Student: A tryptophan sits on a helix at this site, with a proline and several arginines nearby. It belongs to a glucosaminidase domain-containing protein from Pygmaiobacter massiliensis.

The target sequence is: MNRYLDIPVQTVMVANGAEELVGKNPNSEPTPKVQAFVMSFAPTAQWVSRQCYGLPQKFILAHWGAESGWGSTAASQRAQNWASICVPGGKTEQFRVYAGRREFAESYARLLKQGSAYAELRKYLASTELPQTDRCIEIIARSGYSASSSGSYEKLLRDCVASIEKRAGDIFKE

The starting design, a 73-residue minibinder, is: MSEDKVLQYFLRVFERLAERQEREGRAGSPQGRAVRRLIEAARDRDLDAFMDIQDELGDDTYAELFEVAQEAR

Here is the predicted structure of the unmutated complex.
């Protein structure tokens, strides 16, 4: 099961005796950063949506934004991995390394289709022709995915959706 | 076929940039050639090709193209 990176605070603990001092809330990133991420990854999210039963693009982009700080984390950039997908059998936060966005997108879609963490989301997507971003967020947050509060993760994802809509929404306008 | 919207959006954006490059005599530049490859993929509704071109360019180069395209209106 893929565990999302901790919600940014002023300090993030990395191991005994070591601290990751990058406390960041993805939604404190400046607007140009969010816009650049959304515009770069919107085609990739559209591809994933088509592979994954119409999973809403806003959900996908919000999930990647939340997990990678809109592409700002060095770890996600070094691994070409915007969703914190871990090495099978590896330690927490040992990310799978991809050659680029295509390989990442294929892996994310496969995890969505086959991973146990996404089983309830798949059931919802199969039950409707018009998946709702808010509903997808509720389902993934309640799946037991986060060891902390599902409400914390739900709020993070909702805030990322709001950031997309407020700061990069042109791409979704009719 | 609910979502050609993303590629249609980028098609409009990059077509404006391509028109500006033609007027300025820069259509043959590396940036001009990249823009035309993206436009062709978008016209063909080919997400796979579009993503492959993005990977070939890299994130920094693609972001720069988009910033320049937004300035071209």
């Amino acid at each position: 099961m893929n565990r999302y990176l901790d919600i940014p605070v002023q300090t993030v603990m990395v191991a005994n005796g070591a601290e990751e001092l990058v406390g960041k809330n993805p939604n404190s990133e400046p607007t140009p950063k969010v816009q650049a991420f959304v515009m770069s990854f919107a085609p990739t999210a559209q591809w994933v949506s088509r592979q994954c039963y119409g999973l809403p693009q806003k959900f996908i982009l919000a999930h990647w934004g939340a997990e990678s700080g809109w592409g700002s984390t060095a770890a996600s950039q070094r691994a070409q991995n915007w969703a914190s997908i871990c090495v099978p059998g590896g330690k927490t936060e040992q990310f799978r390394v991809y050659a680029g966005r295509r390989e990442f997108a294929e892996s994310y879609a496969r995890l969505l289709k086959q991973g146990s963490a996404y089983a309830e989301l798949r059931k919802y997507l199969a039950s409707t022709e018009l998946p709702q971003t808010d509903r997808c967020i509720e389902i993934i947050a309640r799946s037991g995915y986060s060891a902390s509060s599902s409400g914390s993760y739900e709020k993070l994802l909702r805030d990322c959706v709001a950031s997309i809509e407020k700061r990069a929404g042109d791409i979704f306008k009719e | 076929m609910s979502e050609d919207k993303v590629l249609q959006y980028f098609l409009r954006v990059f077509e404006r940039l391509a028109e500006r490059q033609e007027r300025e005599g820069r259509a043959g530049s590396p940036q001009g050639r990249a823009v035309r490859r993206l436009i062709e993929a978008a016209r063909d509704r080919d997400l796979d090709a579009f993503m492959d071109i993005q990977d070939e360019l890299g994130d920094d180069t693609y972001a720069e193209l988009f910033e320049v395209a937004q300035e071209a209106r």

How do they meet?

Tutor: Every structure and outcome here is computed, with binding judged from predicted interfaces rather than measured. The tryptophan is the target's W47. Binder helices 1, 3 and 4 cover it and the target's M39 and P43, while acidic binder residues pair with the target's R50, R101 and R102. Each mutant is compared with the baseline, the best design so far.

Student: What happens with L to K at position 7, L to T at position 47 and F to N at position 66?

Tutor: The mutant ranks worse. The binder's L47 lies against the target's P43, Q46, W47 and R50, whereas the smaller T47 reaches only W47. Binder N66 trades the target's M39 for A36, K7 brings positive charge near the target's R50, and the pose shifts. Lost nonpolar contact and repulsion could both contribute.

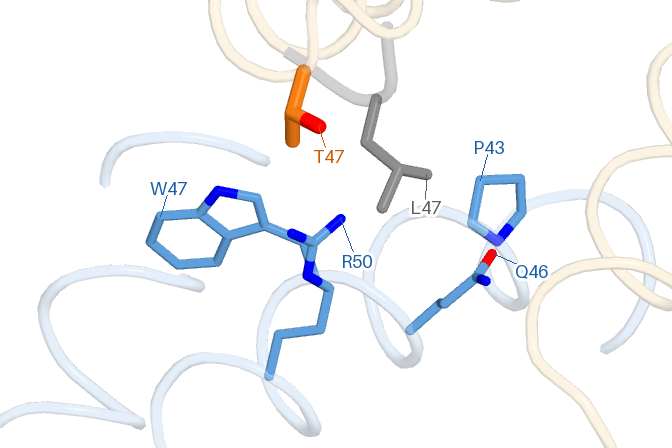
L to T at position 47 beside target P43, Q46, W47 and R50, with the old side chain gray, the new one orange and target residues blue. Throughout, dashed lines are the polar contacts of just the one model drawn; a bond that most other predictions lack is treated as absent in the text.

Student: And D to E at position 59?

Tutor: That is predicted to be neutral, so the baseline stays. The binder's D59 forms a salt bridge with the target's R101, while the longer E59 only grazes F41, W82 and R101. That bridge seems dispensable.

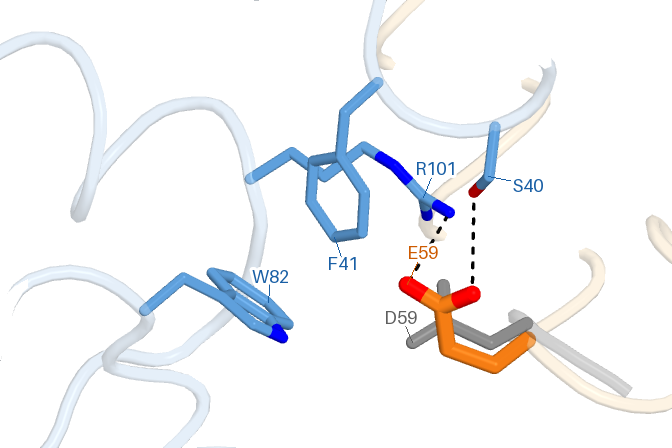
D to E at position 59, with target S40, F41, W82 and R101.

Student: What about D to S at position 52?

Tutor: The modelled interaction gets weaker. Serine offers the target's R102 a hydrogen bond in place of a salt bridge. The binder's D55 and D59 also lose their bridges to R101, although its Y62 gains a hydrogen bond there. I infer that this charge helps seat the binder against both arginines.

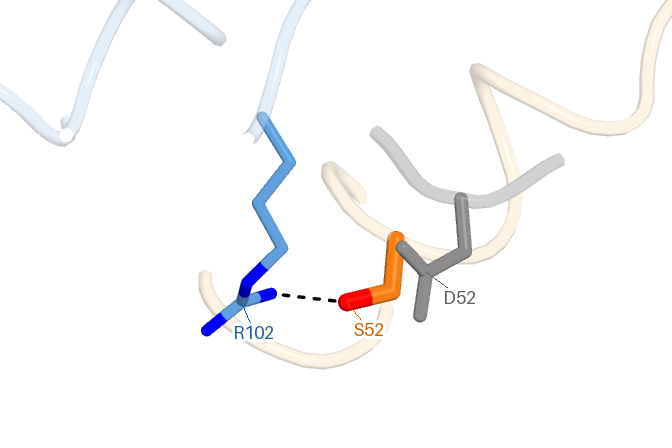
D to S at position 52, with target R102.

Student: Suppose we combine L to N at position 7, Q to K at position 54 and F to L at position 66.

Tutor: This mutant ranks far worse, and no reliable bound arrangement emerges. In the baseline, the binder's Q54 hydrogen-bonds to the backbone of the target's S40 and rests against R101, where lysine might be repelled. Binder F66 covers the target's M39, while L7 only skims Q46. No single mutation can be blamed.

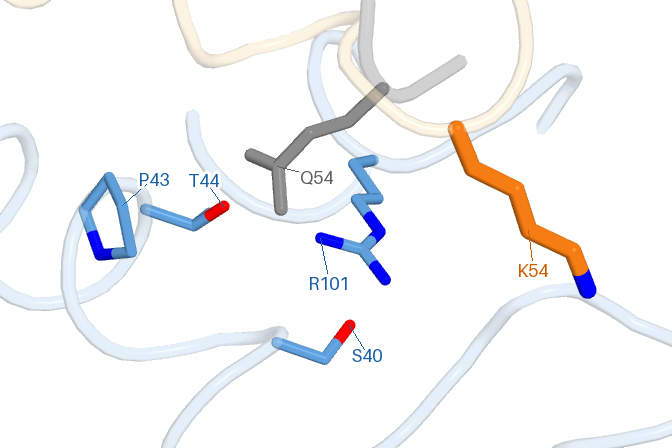
Q to K at position 54, with target S40, P43, T44 and R101.

Student: How does D to E at position 48 fare?

Tutor: It is predicted to be beneficial, and E48 enters the baseline. Like aspartate, it hydrogen-bonds to the target's W47 and forms a salt bridge with R102, but it also rests against the tryptophan. Elsewhere, the binder's L65 and A69 reach the target's M39, while D59 loses its bridge. A better fit around W47 or those helix 4 contacts may explain the gain.

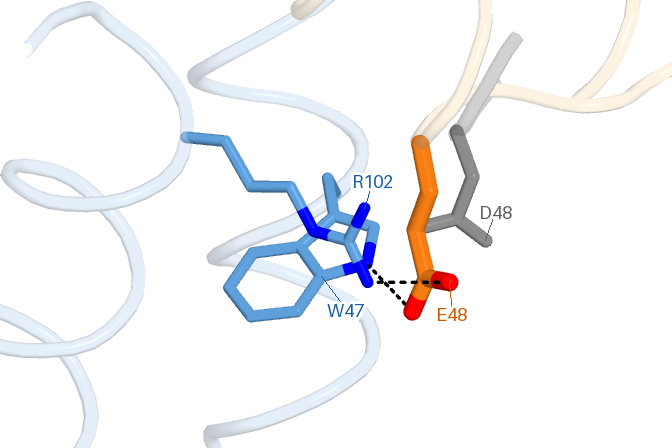
D to E at position 48, with target W47 and R102.

Student: What of E to Y at position 3, F to L at position 10 and D to W at position 55?

Tutor: Together they are predicted to be severely damaging, leaving no trustworthy pose. In the baseline, binder E3 pairs with the target's R50, and F10 covers M39 and P43. Binder D55 engages both the charge and the backbone of the target's R101. Removing acids that face arginines while shrinking a nonpolar contact could be costly, but the effects are not separated.

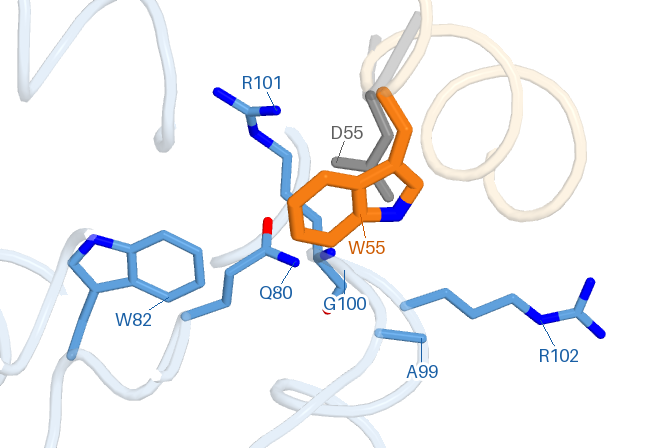
D to W at position 55, laid onto the earlier design's pose, with target Q80, W82, A99, G100, R101 and R102.

Student: And A to L at position 63?

Tutor: The modelled interaction gets stronger, so L63 is carried forward. Alanine has no consistent partner, but leucine reaches the target's A36, plausibly extending the nonpolar interface along helix 4. The binder's D59 gains a hydrogen bond to the target's S40, although L65 and A69 leave M39.

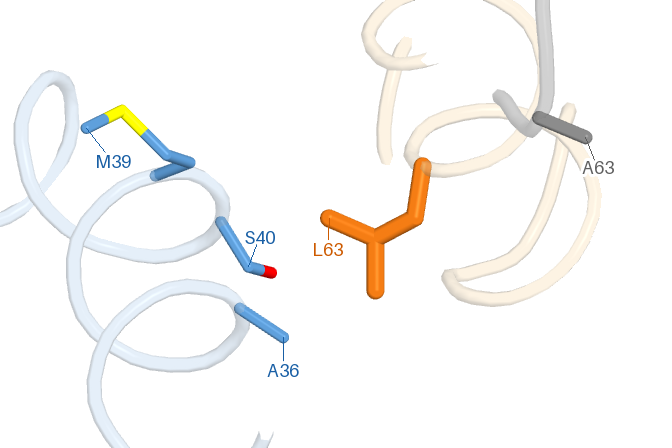
A to L at position 63, with the old binder laid onto the new pose and target A36, M39 and S40.

Student: What does D to E at position 60 do?

Tutor: The ranking is essentially unchanged, and D60 stays. Neither side chain makes lasting contact with the target, and the charge is the same.

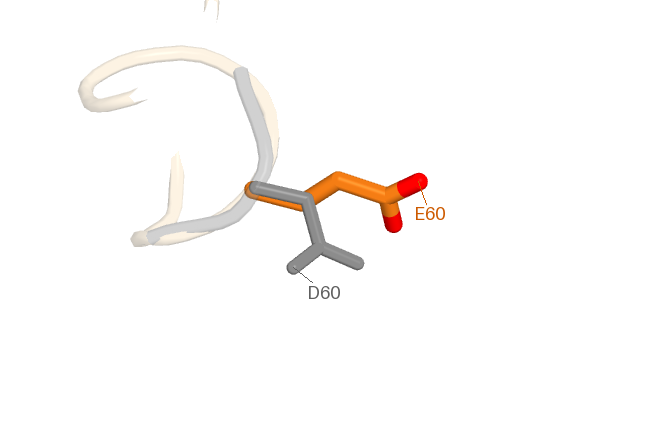
D to E at position 60, with no target residue close enough to draw.

Student: How about F to Y at position 10, Q to R at position 54 and D to E at position 59?

Tutor: The combination is predicted to be deleterious. Binder Y10 keeps the ring's contacts and adds a hydrogen bond to the backbone of the target's M39, while E59 preserves the aspartate's interactions. Binder R54 gains a hydrogen bond to the target's T44 but puts positive charge beside R101. Repulsion would fit the lysine mutant too, though neither isolates position 54.

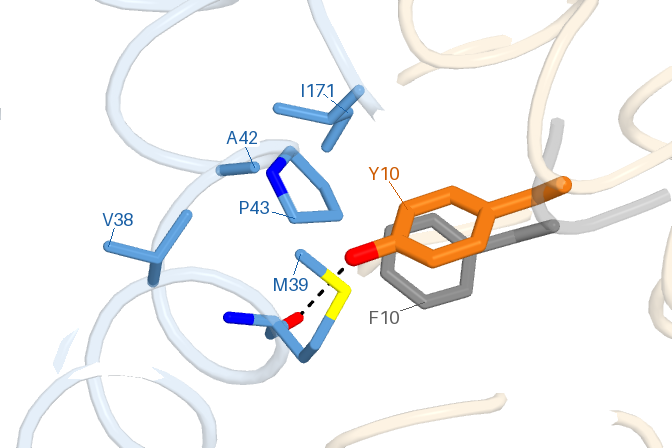
F to Y at position 10, with target V38, M39, A42, P43 and I171.

Student: What if we change E to T at position 48?

Tutor: That is predicted to be tolerated, with no clear gain, so E48 remains. Threonine loses the salt bridge to the target's R102 but still touches it and still hydrogen-bonds to W47. Charge therefore seems optional here. Aspartate makes that hydrogen bond too, so the contacts do not fully explain its lower rank.

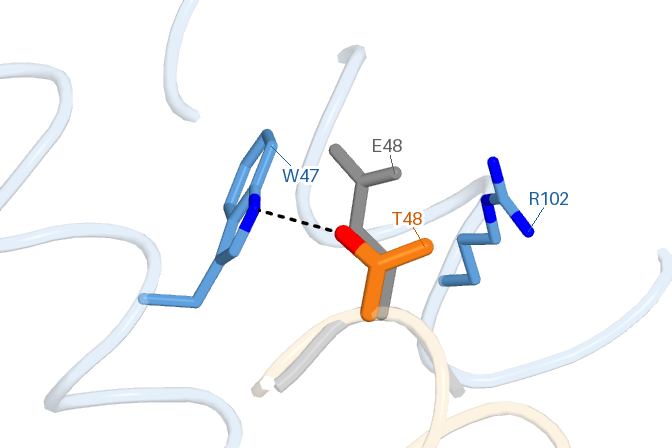
E to T at position 48, with target W47 and R102.

Student: Consider V to L at position 6, F to Y at position 10 and M to I at position 51.

Tutor: This mutant ranks far better, and all three mutations join the baseline. Binder I51 keeps methionine's contacts with the target's T44, W47, R101 and R102 and adds P43. Binder Y10 again bonds to the M39 backbone, while L6 retains the target's P43 and Q46 but leaves A42 and I171. The pose shifts, pairing binder D59 with the target's K33. A snugger fit around the proline is plausible, but credit belongs to the set, especially as Y10 also appears in a mutant that ranks worse.

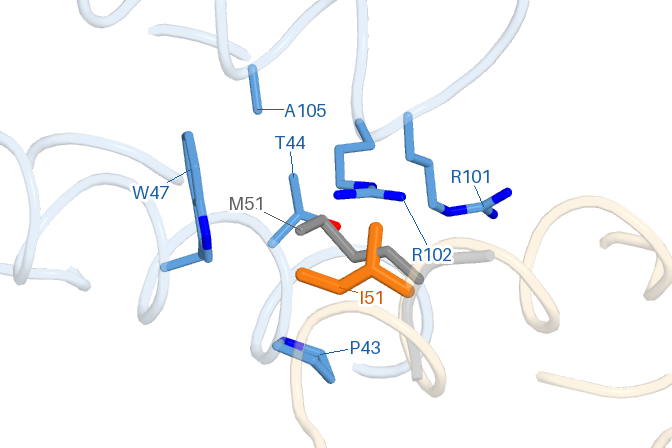
M to I at position 51, with target P43, T44, W47, R101, R102 and A105.

Student: And M to L at position 1, Y to T at position 10 and F to Y at position 66?

Tutor: The modelled interaction gets much weaker. Binder T10 has no steady partner, giving up tyrosine's hydrogen bond and its cover of the target's M39, P43 and I171. Binder L1 lacks the backbone hydrogen bond to the target's E174, and Y66 keeps Q35 and M39 but loses A168. The missing ring at position 10 is my suspect, though it is not isolated.

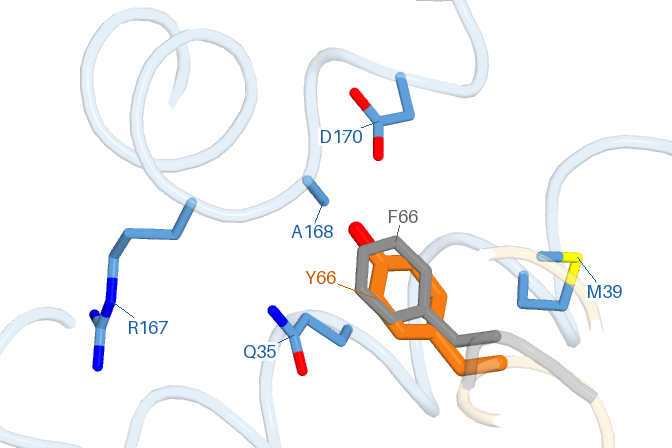
F to Y at position 66, with target Q35, M39, R167, A168 and D170.

Student: Does L to M at position 65 matter?

Tutor: It is predicted to be neutral, and L65 is kept. Both side chains lean on the target's M39, which apparently accepts either nonpolar shape.

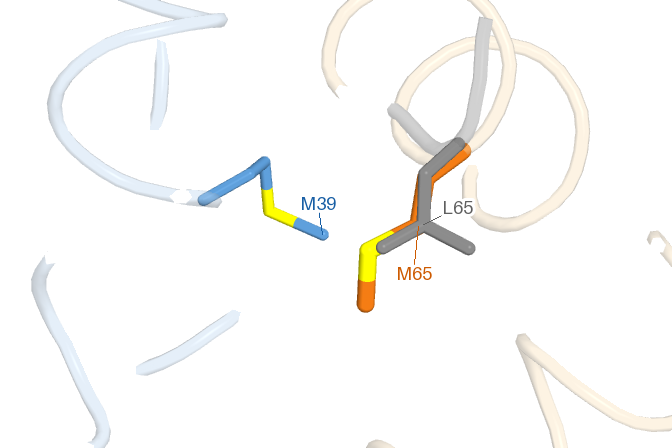
L to M at position 65, with target M39.

Student: What about F to L at position 50?

Tutor: That is predicted to be strongly deleterious. Leucine still touches the target's P43, but binder L6 loses that proline, Y62 loses the target's A36 and L65 loses M39. Aromatic rings stack well on proline, and this one may also brace the binder's helices, which could explain such scattered losses.

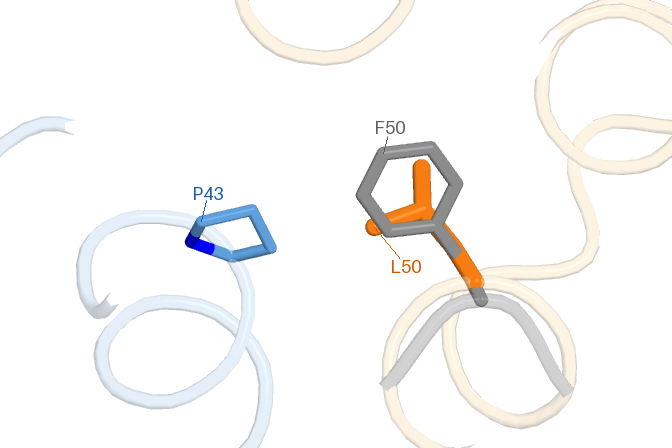
F to L at position 50, with target P43.

Student: What comes of L to V at position 6, Y to F at position 10 and I to V at position 39?

Tutor: The mutant ranks worse. Binder V6 regains the target's A42, but F10 cannot hydrogen-bond to the M39 backbone, and binder D59 parts from the target's K33. Binder position 39 has no regular target contact either way. This suggests that L6, Y10 or both help, although V39 could be disturbing the binder's own fold.

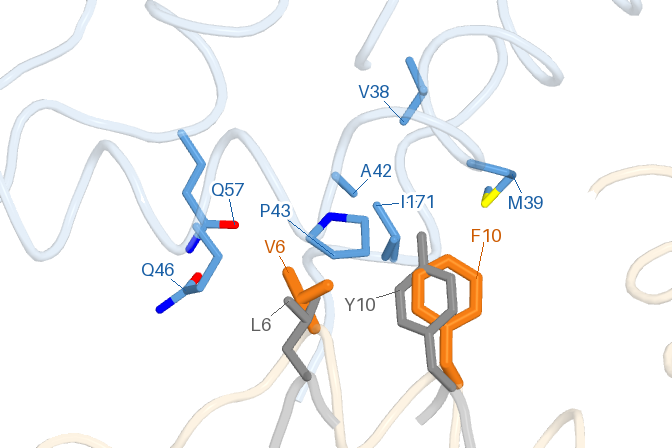
Y to F at position 10 and L to V at position 6, with target V38, M39, A42, P43, Q46, Q57 and I171.

Student: And Q to H at position 70?

Tutor: It ranks about level with the baseline, so Q70 stays. Glutamine only brushes the target's D170, while histidine rests against it and forms a hydrogen bond. That bond may do little more than replace bonds to water.

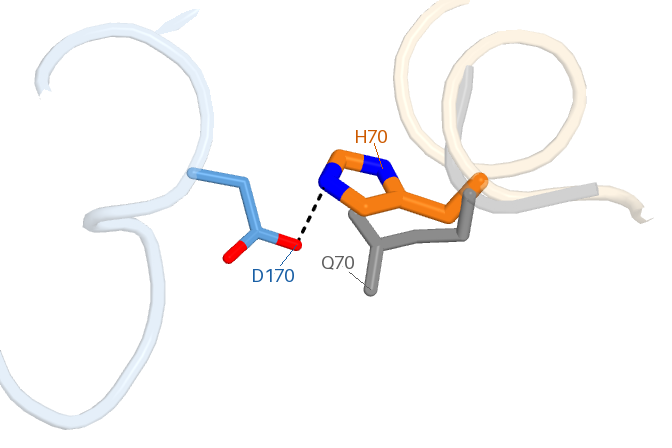
Q to H at position 70, with target D170.

Student: Which design is best overall?

Tutor: The one carrying L6, Y10, E48, I51 and L63. It ranks far better than the start, and its interface is predicted with confidence.

Its sequence is: MSEDKLLQYYLRVFERLAERQEREGRAGSPQGRAVRRLIEAARDRDLEAFIDIQDELGDDTYLELFEVAQEAR

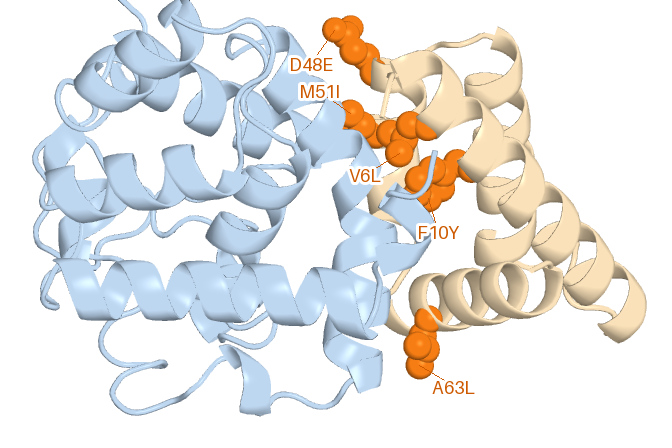
The final complex, with the target pale blue, the binder pale orange and side chains that differ from the start as orange spheres.

Student: So what does this target want from a binder?

Tutor: The predictions favor nonpolar cover over the target's M39, P43 and W47, with acids facing its arginines. On the binder, the clearest single-mutation evidence supports an aromatic ring at position 50, an acid at 52, leucine over alanine at 63, and glutamate or threonine over aspartate at 48.

L6, Y10 and I51 are favored as a group around the target's proline. Binder E3, L47, Q54, D55 and F66 also look worth keeping, though they change only in combinations. Positions 59, 60, 65 and 70 tolerate the substitutions tried.

The predictions argue against shrinking the rings at positions 10 and 50, removing the acids at 52 and 55, or placing positive charge beside the target's R50 and R101, with only positions 50 and 52 tested alone. An added hydrogen bond does not by itself ensure stronger predicted binding.